Biochemist: The target is Toxin, a protein from Gammaproteobacteria, and the sequence shown may be only one domain of it.
Target sequence: MASYQLRELARADLAAIWRYTAKHWGQRQADCYLRDLHHACVELADNPYLGRTRDEVKCGYRSLPQGRHVIFYLITASGVEIIGFPHQSEDVIGHFETDLP
The binder is a nanobody, numbered here sequentially along its chain.
Starting binder sequence: QVQLVESGGGLVQAGDSLRLSCAASGRTYSTYYSGWFRQALGKEREFVAVIDLSDGSTYYTDSVKGRFTISRDNAKNTVYLQMNSLKPEDTAVYYCARAFAGDYDDGYFIFIAEYWGQGTQVTVSS

Structure prediction before any mutation:
């Protein structure tokens, strides 16, 4: 069975999303929102081709929208590697520039 | 399909030590934190100790610092809580948990749990 792994940037993104959502809508909403992101990542691990190809961002990248964010990921031998969770209105390339090269 | 099984609880005297184990079985999705929580009779569940499974960083509630140690054995997919110098106020049901997200924020650990164990009773008599 497949699994998902989070890159350092993706872990940081989840923490930031939780803090932002908790500040604006409360902790219960933030927990629910993160659980939805988690369940989407589980779905991607089981169905890696569910997202769109995003080779224009970087070779092998794929994406799947979830809520107000977009899950960026790579397919791996054991499932998927989650690269990050940029906001749907965010400059995707800018979001990933700090994840050198 | 992940099951967390706690073991090692029991009745001990003040000053004694116990070691709790939390073995995980089944398919493990990316859960990056493992933790121990406890619930004393009539109280809310409280954070005890957390370990970041990626880098081994540990976090403790103030009342157990210096007495309790959380550790892991990745080969056995098991997390331990070594409890030394036990006090009657440590009496509680101890739960292990795995979280897919978390963050430490000055004195408390934000812990977004996916899986919880069934709990193991620790009773410390004076």
């Amino acid at each position: 069975m497949a699994s998902y792994q989070l890159r350092e940037l993706a872990r940081a993104d989840l923490a930031a999303i939780w803090r932002y959502t908790a500040k604006h809508w409360g902790q219960r909403q933030a927990d629910c929102y993160l659980r939805d992101l988690h369940h989407a990542c589980v779905e991607l691990a089981d169905n890696p081709y569910l997202g769109r190809t995003r080779d224009e961002v970087k070779c092998g990248y794929r994406s799947l929208p979830q809520g107000r964010h977009v899950i960026f990921y790579l397919i791996t031998a054991s499932g998927v590697e989650i690269i990050g969770f940029p906001h749907q209105s965010e400059d995707v390339i800018g979001h990933f520039e700090t994840d050198l090269p | 399909q992940v099951q967390l099984v706690e073991s090692g609880g029991g009745l001990v005297q003040a000053g004694d030590s116990l070691r709790l184990s939390c073995a995980a079985s089944g398919r493990t999705y990316s859960t990056y934190y493992s933790g121990w929580f406890r619930q004393a009779l009539g109280k809310e569940r409280e954070f005890v100790a957390v370990i970041d499974l990626s880098d081994g960083s540990t976090y403790y509630t103030d009342s157990v610092k210096g007495r309790f140690t959380i550790s892991r054995d990745n080969a056995k997919n098991t997390v331990y809580l070594q409890m030394n110098s036990l006090k009657p106020e440590d009496t509680a049901v101890y739960y292990c948990a795995r979280a897919f997200a978390g963050d430490y924020d000055d004195g408390y650990f934000i812990f977004i749990a996916e899986y919880w164990g069934q709990g193991t009773q620790v009773t410390v008599s004076s």
Both the structures and the binding effects we discuss are computed estimates, and none has been tested by experiment.

Biochemist: Round one changes three binder residues: tyrosine 32 to asparagine in CDR1, and phenylalanine 100 to tyrosine and isoleucine 110 to threonine in CDR3. In what direction, if any, does this move predicted binding?

Structural biologist: Downward; predicted binding is worse, and the starting design stays the reference. There, Tyr32 hydrogen-bonds to the target's Gln5 and the backbone of Leu6, and also touches Arg11. Phe100 lies over Leu34, Arg35 and His38, while Ile110 rests against Trp18. The mutant's placement is too uncertain to read new contacts. Threonine offers Trp18 less greasy surface, which may contribute, but the three mutations cannot be separated.

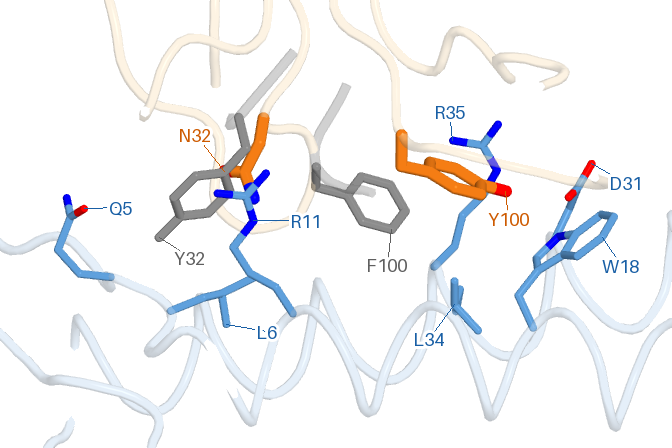
Phe100 to tyrosine and Tyr32 to asparagine, laid onto the earlier design's pose, with old side chains gray, new ones orange, and target residues including Leu6, Arg11, Leu34 and Arg35 blue. The close-ups each come from a single predicted structure, whose polar contacts are dashed; the description keeps to bonds found in a majority of the models.

Biochemist: Next, from the same reference, tyrosine 32 to methionine, tyrosine 33 to phenylalanine, and isoleucine 110 to asparagine. Does this damage predicted binding?

Structural biologist: It does; binding is predicted to suffer. The reference's Tyr33 hydrogen-bonds to the target's Arg11, and phenylalanine has no hydroxyl to do so. Methionine likewise cannot replace the side-chain hydrogen bonds of Tyr32, and asparagine puts a polar group where Ile110 met Trp18. Any of these could matter, though the model gives no dependable position for the mutant. The reference is unchanged.

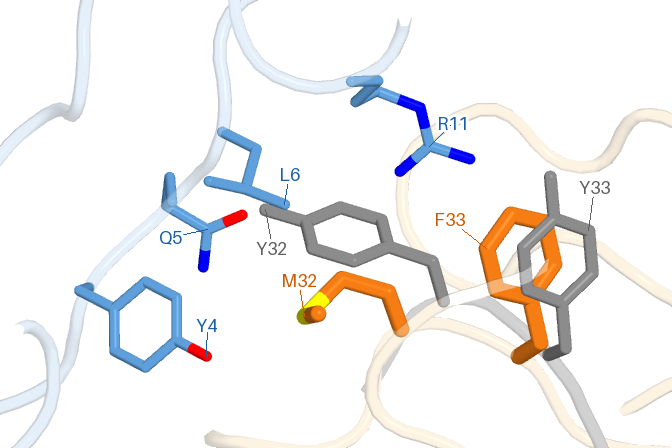
Tyr32 to methionine and Tyr33 to phenylalanine, with target residues Tyr4, Gln5, Leu6 and Arg11.

Biochemist: True or false: serine 30 to phenylalanine in CDR1, together with alanine 101 to phenylalanine in CDR3, changes predicted binding very little.

Structural biologist: False; binding is predicted to improve, and both mutations enter the reference. Ser30 had hydrogen-bonded to the backbone of the target's Tyr4. Phe30 instead spreads over Ser3, Tyr4, His38 and Val42. Ala101 had almost no contact, whereas Phe101 reaches Leu14, Ala15 and Leu34. The added greasy contact probably outweighs losses such as the hydrogen bond from Tyr32 to Gln5. How much each phenylalanine contributes is unknown.

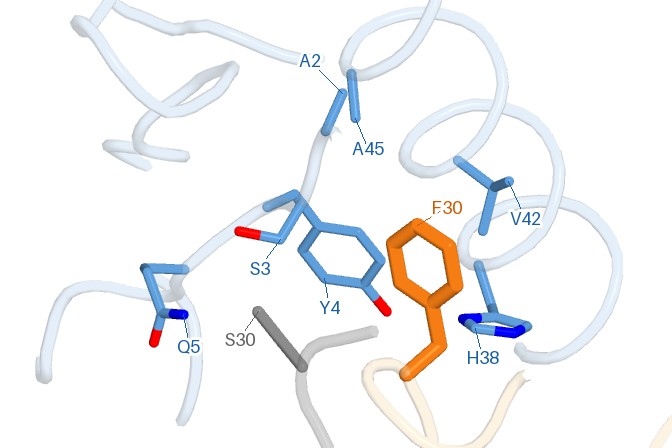
Ser30 to phenylalanine, with target residues including Ser3, Tyr4, His38 and Val42.

Biochemist: Now a single mutation in CDR1, tyrosine 29 to arginine. Which way does predicted binding go?

Structural biologist: Upward; predicted binding is better, and Arg29 joins the reference. Tyr29 touched the target's Met1 and Ser3. Arg29 keeps Met1, hydrogen-bonds to the backbone of Ala2 and forms a salt bridge with Asp46. Since this mutation stands alone, it earns the credit, and the likely reason is its positive charge beside an acidic residue.

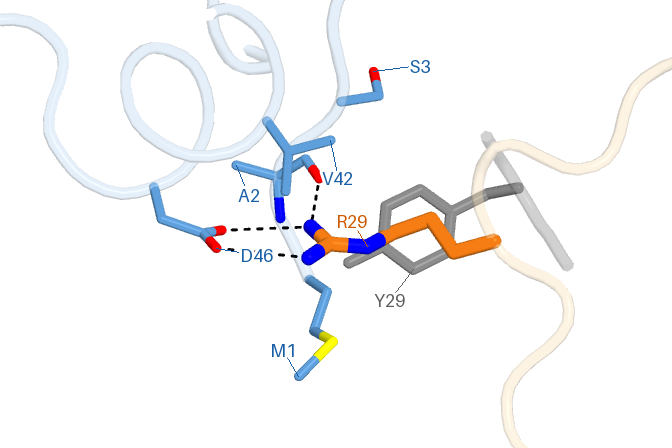
Tyr29 to arginine, with target residues Met1, Ala2, Ser3, Val42 and Asp46.

Biochemist: In CDR3, tyrosine 108 to isoleucine comes with isoleucine 112 to asparagine. Is predicted binding harmed?

Structural biologist: Yes, by a large margin, so neither is kept. Tyr108 touched the target's Trp18 and hydrogen-bonded to Gln27; Ile108 has no lasting contact. Ile112 had lain against Trp18, Asp31 and Leu34, and Asn112 only grazes that area. A polar side chain is probably a poor substitute for isoleucine there, but the two effects are not isolated.

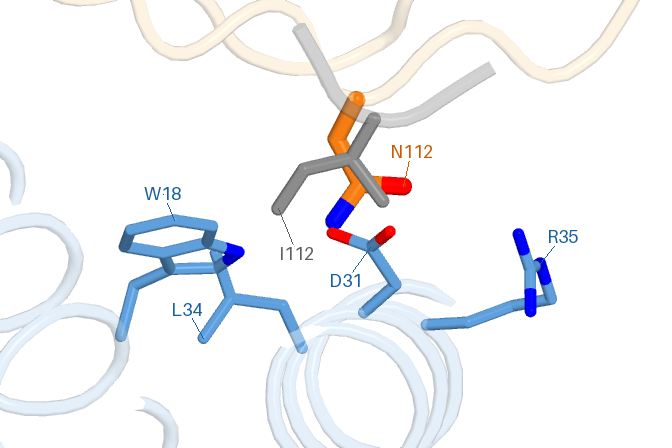
Ile112 to asparagine, with target residues Trp18, Asp31, Leu34 and Arg35.

Biochemist: True or false: phenylalanine 101 to leucine plus isoleucine 110 to threonine leaves predicted binding about where it was.

Structural biologist: False; it is predicted to deteriorate badly, and the reference stands. Phe101 covers the target's Arg11, Leu14, Ala15 and Leu34, and Ile110 meets Trp18. Both replacements offer less greasy surface, a plausible cost. The mutant's pose is unreliable, so the contacts cannot divide the blame.

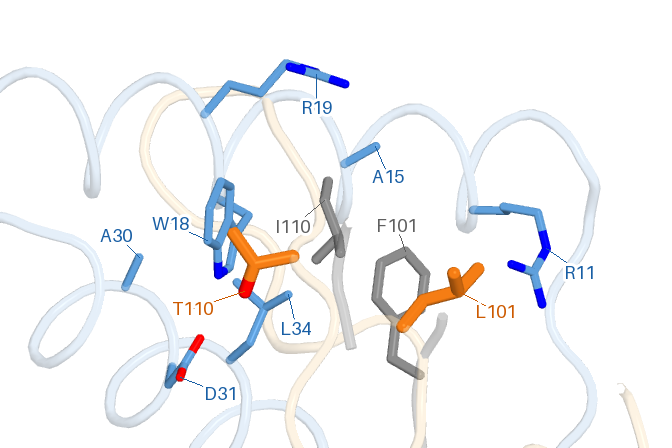
Phe101 to leucine and Ile110 to threonine, laid onto the earlier design's pose, with target residues including Arg11, Ala15, Trp18 and Leu34.

Biochemist: Consider phenylalanine 30 to histidine in CDR1 with alanine 113 to valine in CDR3. In what direction does predicted binding move?

Structural biologist: Upward; binding is predicted to improve, and both mutations are carried forward. His30 gives up Phe30's contacts with the target's Ser3, His38 and Val42, but hydrogen-bonds to the backbone of Tyr4 and touches Tyr4 and Leu6. Val113 loses the backbone hydrogen bond that Ala113 made to Arg35. Elsewhere, Asp52 in CDR2 gains a salt bridge with Arg11, while Ile112 leaves Trp18. With gains and losses this mixed, the contacts do not clearly explain the improvement.

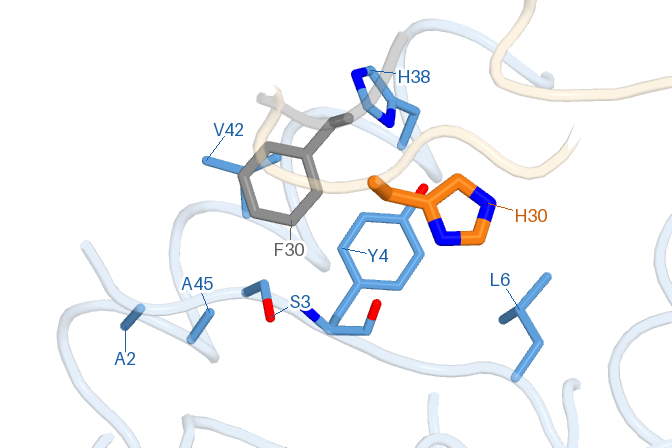
Phe30 to histidine, with target residues including Ser3, Tyr4, Leu6, His38 and Val42.

Biochemist: Phenylalanine 101 to tyrosine, on its own: does it damage predicted binding?

Structural biologist: It does; predicted binding is worse, and Phe101 stays. In the reference it lies among the target's Leu14, Ala15, Trp18 and Leu34, but Tyr101 holds only Leu34. The added hydroxyl probably suits this greasy patch poorly. Here the mutation is isolated, so the loss belongs to it.

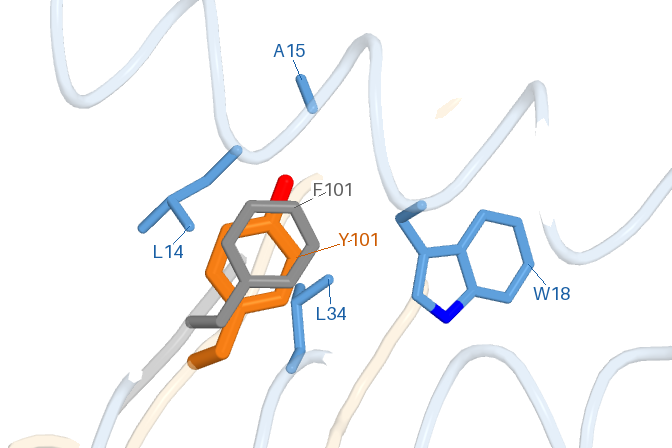
Phe101 to tyrosine, with target residues Leu14, Ala15, Trp18 and Leu34.

Biochemist: True or false: aspartate 55 to threonine, in CDR2, barely changes predicted binding.

Structural biologist: True; the prediction is about the same, and the reference keeps Asp55. Neither side chain makes a lasting contact with the target, which fits the absence of an effect.

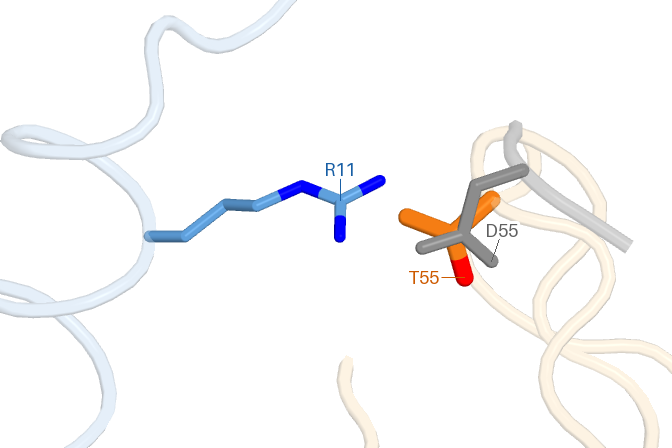
Asp55 to threonine, with target residue Arg11.

Biochemist: Three CDR3 mutations follow: phenylalanine 100 to isoleucine, aspartate 103 to tyrosine, and glutamate 114 to asparagine. Where does predicted binding go?

Structural biologist: Sharply downward, so all three are dropped. Phe100 covers the target's Leu34, Arg35 and His38; Asp103 forms a salt bridge with Arg19; Glu114 hydrogen-bonds to His38. Removing two negative charges from a surface rich in arginine and histidine may well hurt. The model finds no trustworthy placement for the mutant, so the individual costs remain unknown.

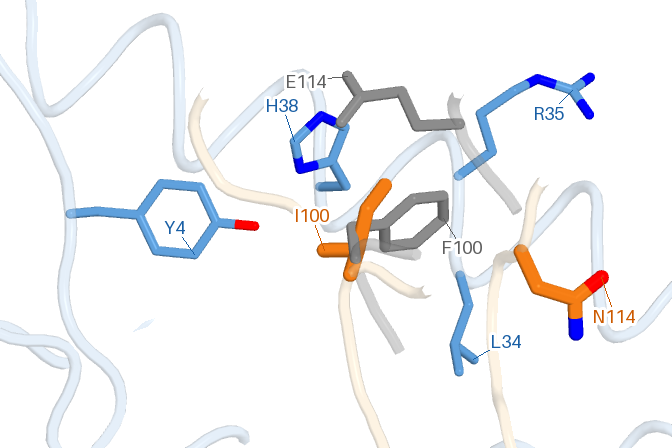
Phe100 to isoleucine and Glu114 to asparagine, with target residues Tyr4, Leu34, Arg35 and His38.

Biochemist: Then tyrosine 32 to glutamine in CDR1, with aspartate 105 to isoleucine and tyrosine 108 to lysine in CDR3. Is predicted binding damaged?

Structural biologist: No; it is predicted to improve, and all three join the reference. Tyr32's contacts with the target's Leu6 give way to a hydrogen bond from Gln32 to Arg11. Asp105 hardly met Arg19, whereas Ile105 lies against Ala15, Trp18 and Arg19. Residue 108 is marginal before and after. Arg27 also gains a salt bridge with Asp46. The new greasy contact from Ile105 is a likely contributor, but not an isolated one.

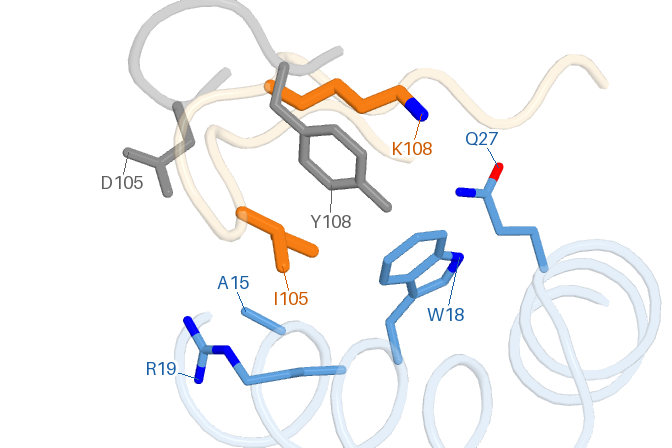
Asp105 to isoleucine and Tyr108 to lysine, with the old binder laid onto the new pose and target residues Ala15, Trp18, Arg19 and Gln27.

Biochemist: True or false: glutamine 32 to glutamate plus isoleucine 112 to proline makes little difference to predicted binding.

Structural biologist: False; binding is predicted to weaken, and the reference holds. Gln32's hydrogen bond to the target's Arg11 disappears. Glutamate's negative charge might seem suited to that arginine, yet the model shows no lasting contact. Pro112 keeps Asp31 but loses Leu34. Those lost contacts may explain the decline, without showing which mutation matters more.

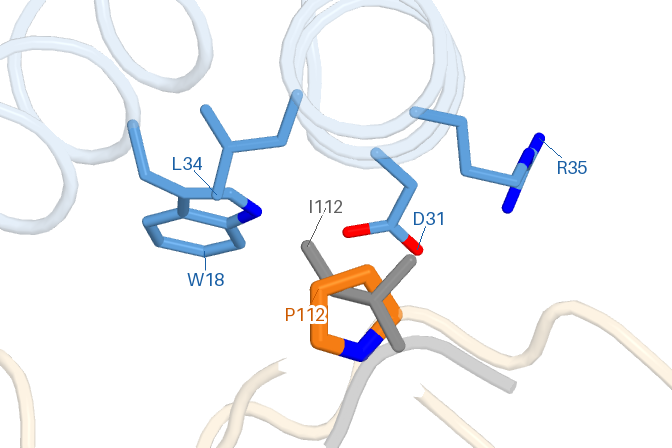
Ile112 to proline, with target residues Trp18, Asp31, Leu34 and Arg35.

Biochemist: Staying in CDR3, take aspartate 103 to lysine, isoleucine 110 to valine, and valine 113 to lysine. Up, down or level?

Structural biologist: Far down, by prediction, and none is retained. Asp103 makes only slight contact with the target's Ala15 in this reference, Ile110 rests against Trp18, and Val113 again has its backbone hydrogen bond to Arg35. Lysine 113 would bring positive charge close to that arginine, a probable source of repulsion. The mutant's pose is not dependable, and the mutations are not separated.

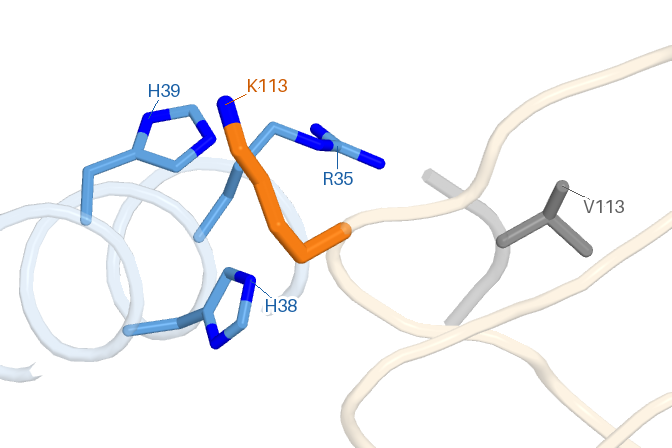
Val113 to lysine, laid onto the earlier design's pose, with target residues Arg35, His38 and His39.

Biochemist: How about phenylalanine 101 to leucine, isoleucine 105 to methionine, and isoleucine 112 to proline? Does that set hurt predicted binding?

Structural biologist: It does, severely, and the reference is unchanged. Leu101 keeps the target's Leu14 but loses Ala15 and Leu34. Met105 keeps Ala15 but loses Trp18 and Arg19. Pro112 still touches Asp31 and Leu34. Reduced greasy contact at 101 and 105 is the likelier problem, though Arg27 also loses its salt bridge with Asp46.

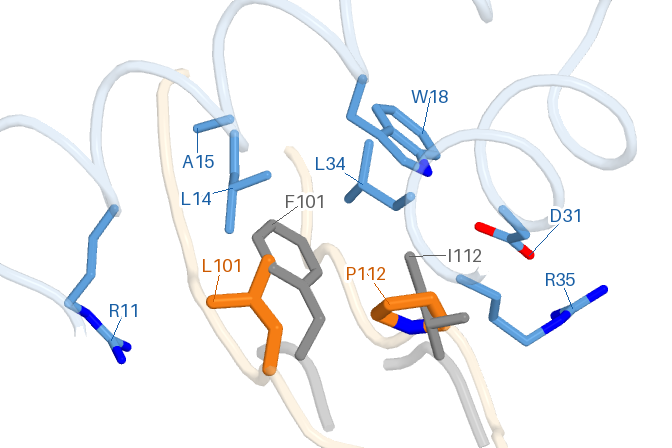
Ile112 to proline and Phe101 to leucine, with target residues including Leu14, Ala15, Trp18, Asp31 and Leu34.

Biochemist: True or false: arginine 27 to tyrosine in CDR1, with aspartate 106 to arginine and valine 113 to isoleucine in CDR3, has little effect on predicted binding.

Structural biologist: False; it is predicted to fall steeply, so the reference stays put. Tyr27 still touches the target's Met1 but loses Arg27's salt bridge with Asp46. Arg106 loses Asp106's salt bridge with Arg19, and like charges there should repel. Ile113 preserves the backbone hydrogen bond to Arg35. The two charge changes are the natural suspects, but they came together.

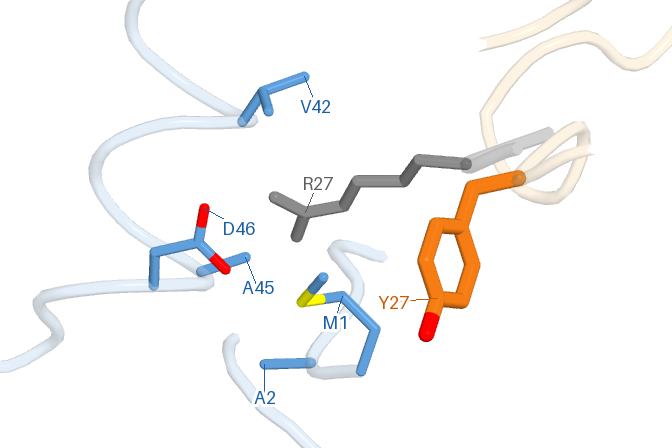
Arg27 to tyrosine, with target residues Met1, Ala2, Val42, Ala45 and Asp46.

Biochemist: Glutamate 114 to tyrosine is next, alone in CDR3. Which direction?

Structural biologist: Strongly downward in the prediction, and Glu114 remains. It hydrogen-bonds to the target's His38 and His39; Tyr114 touches both but makes neither hydrogen bond. Losing an acidic partner for the histidines probably costs more than the aromatic contact returns. This mutation is isolated, so the large loss is its own.

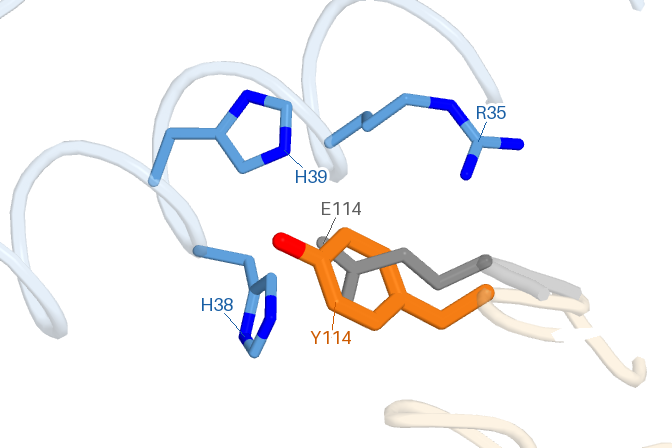
Glu114 to tyrosine, with target residues Arg35, His38 and His39.

Biochemist: Tyrosine 33 to alanine and serine 34 to threonine, around CDR1, are joined by phenylalanine 111 to leucine in CDR3. Do they damage predicted binding?

Structural biologist: They don't; binding is predicted to improve, and all three enter the reference. None of these positions has a lasting target contact before or after. Arg29 regains hydrogen bonds with the backbones of the target's Ala2 and Tyr4 and touches Val42, while Arg27 loses its salt bridge with Asp46. Those shifts accompany the gain, but the contacts do not establish its cause.

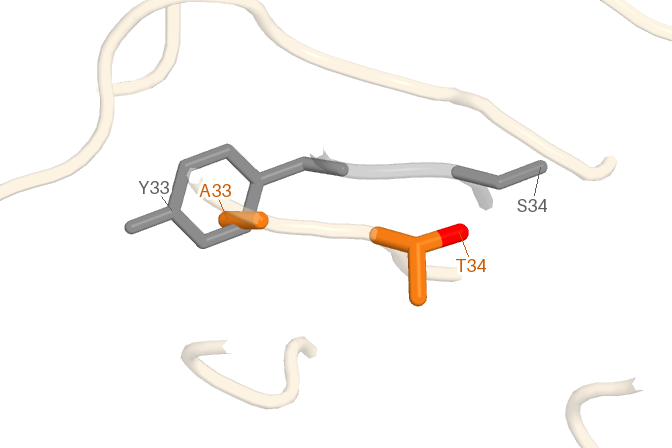
Tyr33 to alanine and Ser34 to threonine, with no target residue close enough to be drawn.

Biochemist: True or false: phenylalanine 100 to tyrosine plus aspartate 106 to glutamate leaves predicted binding nearly unchanged.

Structural biologist: False; it is predicted to drop far below the reference, and neither mutation is kept. Phe100 covers the target's Leu34, Arg35 and His38, while Asp106 forms a salt bridge with Arg19. Glutamate keeps the negative charge, so charge alone cannot explain the loss. The mutant's placement is unclear, leaving the cause open.

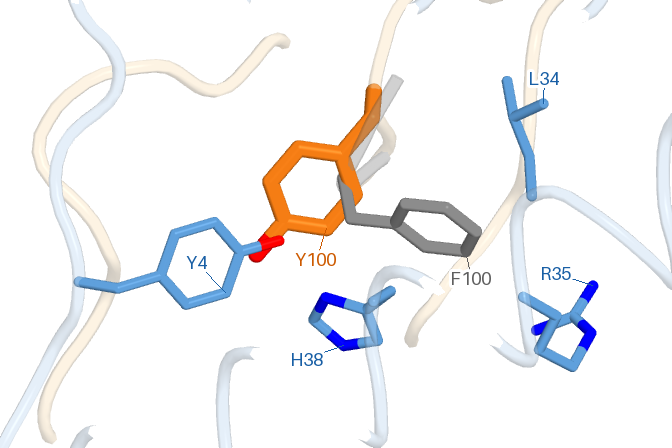
Phe100 to tyrosine, laid onto the earlier design's pose, with target residues Tyr4, Leu34, Arg35 and His38.

Biochemist: Which design finishes as the overall best?

Structural biologist: The one that took in alanine 33, threonine 34 and leucine 111 on top of the earlier accepted mutations. It is predicted to bind far better than the start.
Final binder sequence: QVQLVESGGGLVQAGDSLRLSCAASGRTRHTQATGWFRQALGKEREFVAVIDLSDGSTYYTDSVKGRFTISRDNAKNTVYLQMNSLKPEDTAVYYCARAFFGDYIDGKFILIVEYWGQGTQVTVSS

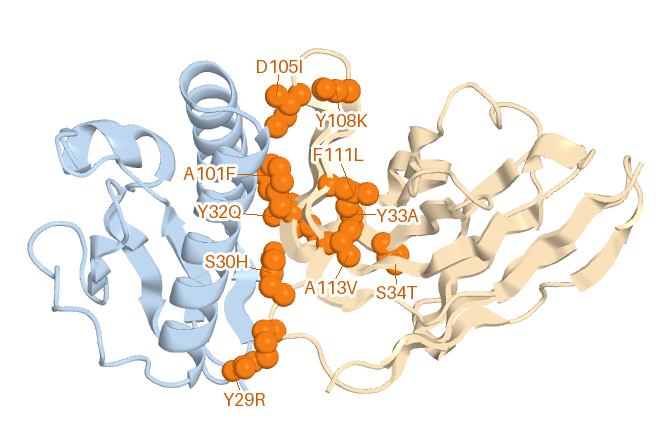
The whole final complex, with the target pale blue, the binder pale orange, and side chains that differ from the start shown as orange spheres.

Biochemist: So what does this target want from a binder?

Structural biologist: The predictions favor a greasy CDR3 centre against the target's Leu14, Ala15, Trp18 and Leu34. Phenylalanine at 101 is the best supported choice, since tyrosine alone weakens the prediction. Isoleucine at 105, 110 and 112, and phenylalanine at 100, also look worth keeping, although their replacements were tested only in combinations.

Around that centre, charge should complement the target. Glu114 suits His38, and replacing it with tyrosine alone is costly. Asp106 pairs with Arg19, and Asp52 with Arg11, where Ser54 adds a hydrogen bond. Arginine at 29 is clearly favored over tyrosine, reaching Asp46 and the backbone near the target's first residues. Histidine at 30 and glutamine at 32 arrived in improving groups, so their own shares are uncertain.

The things to avoid are polar replacements in the greasy centre and added positive charge near Arg19 or Arg35, with the caution that most of those tests were combined. Position 55 appears tolerant of threonine. And the gain from the group at 33, 34 and 111 is a reminder that contacts alone don't explain every prediction.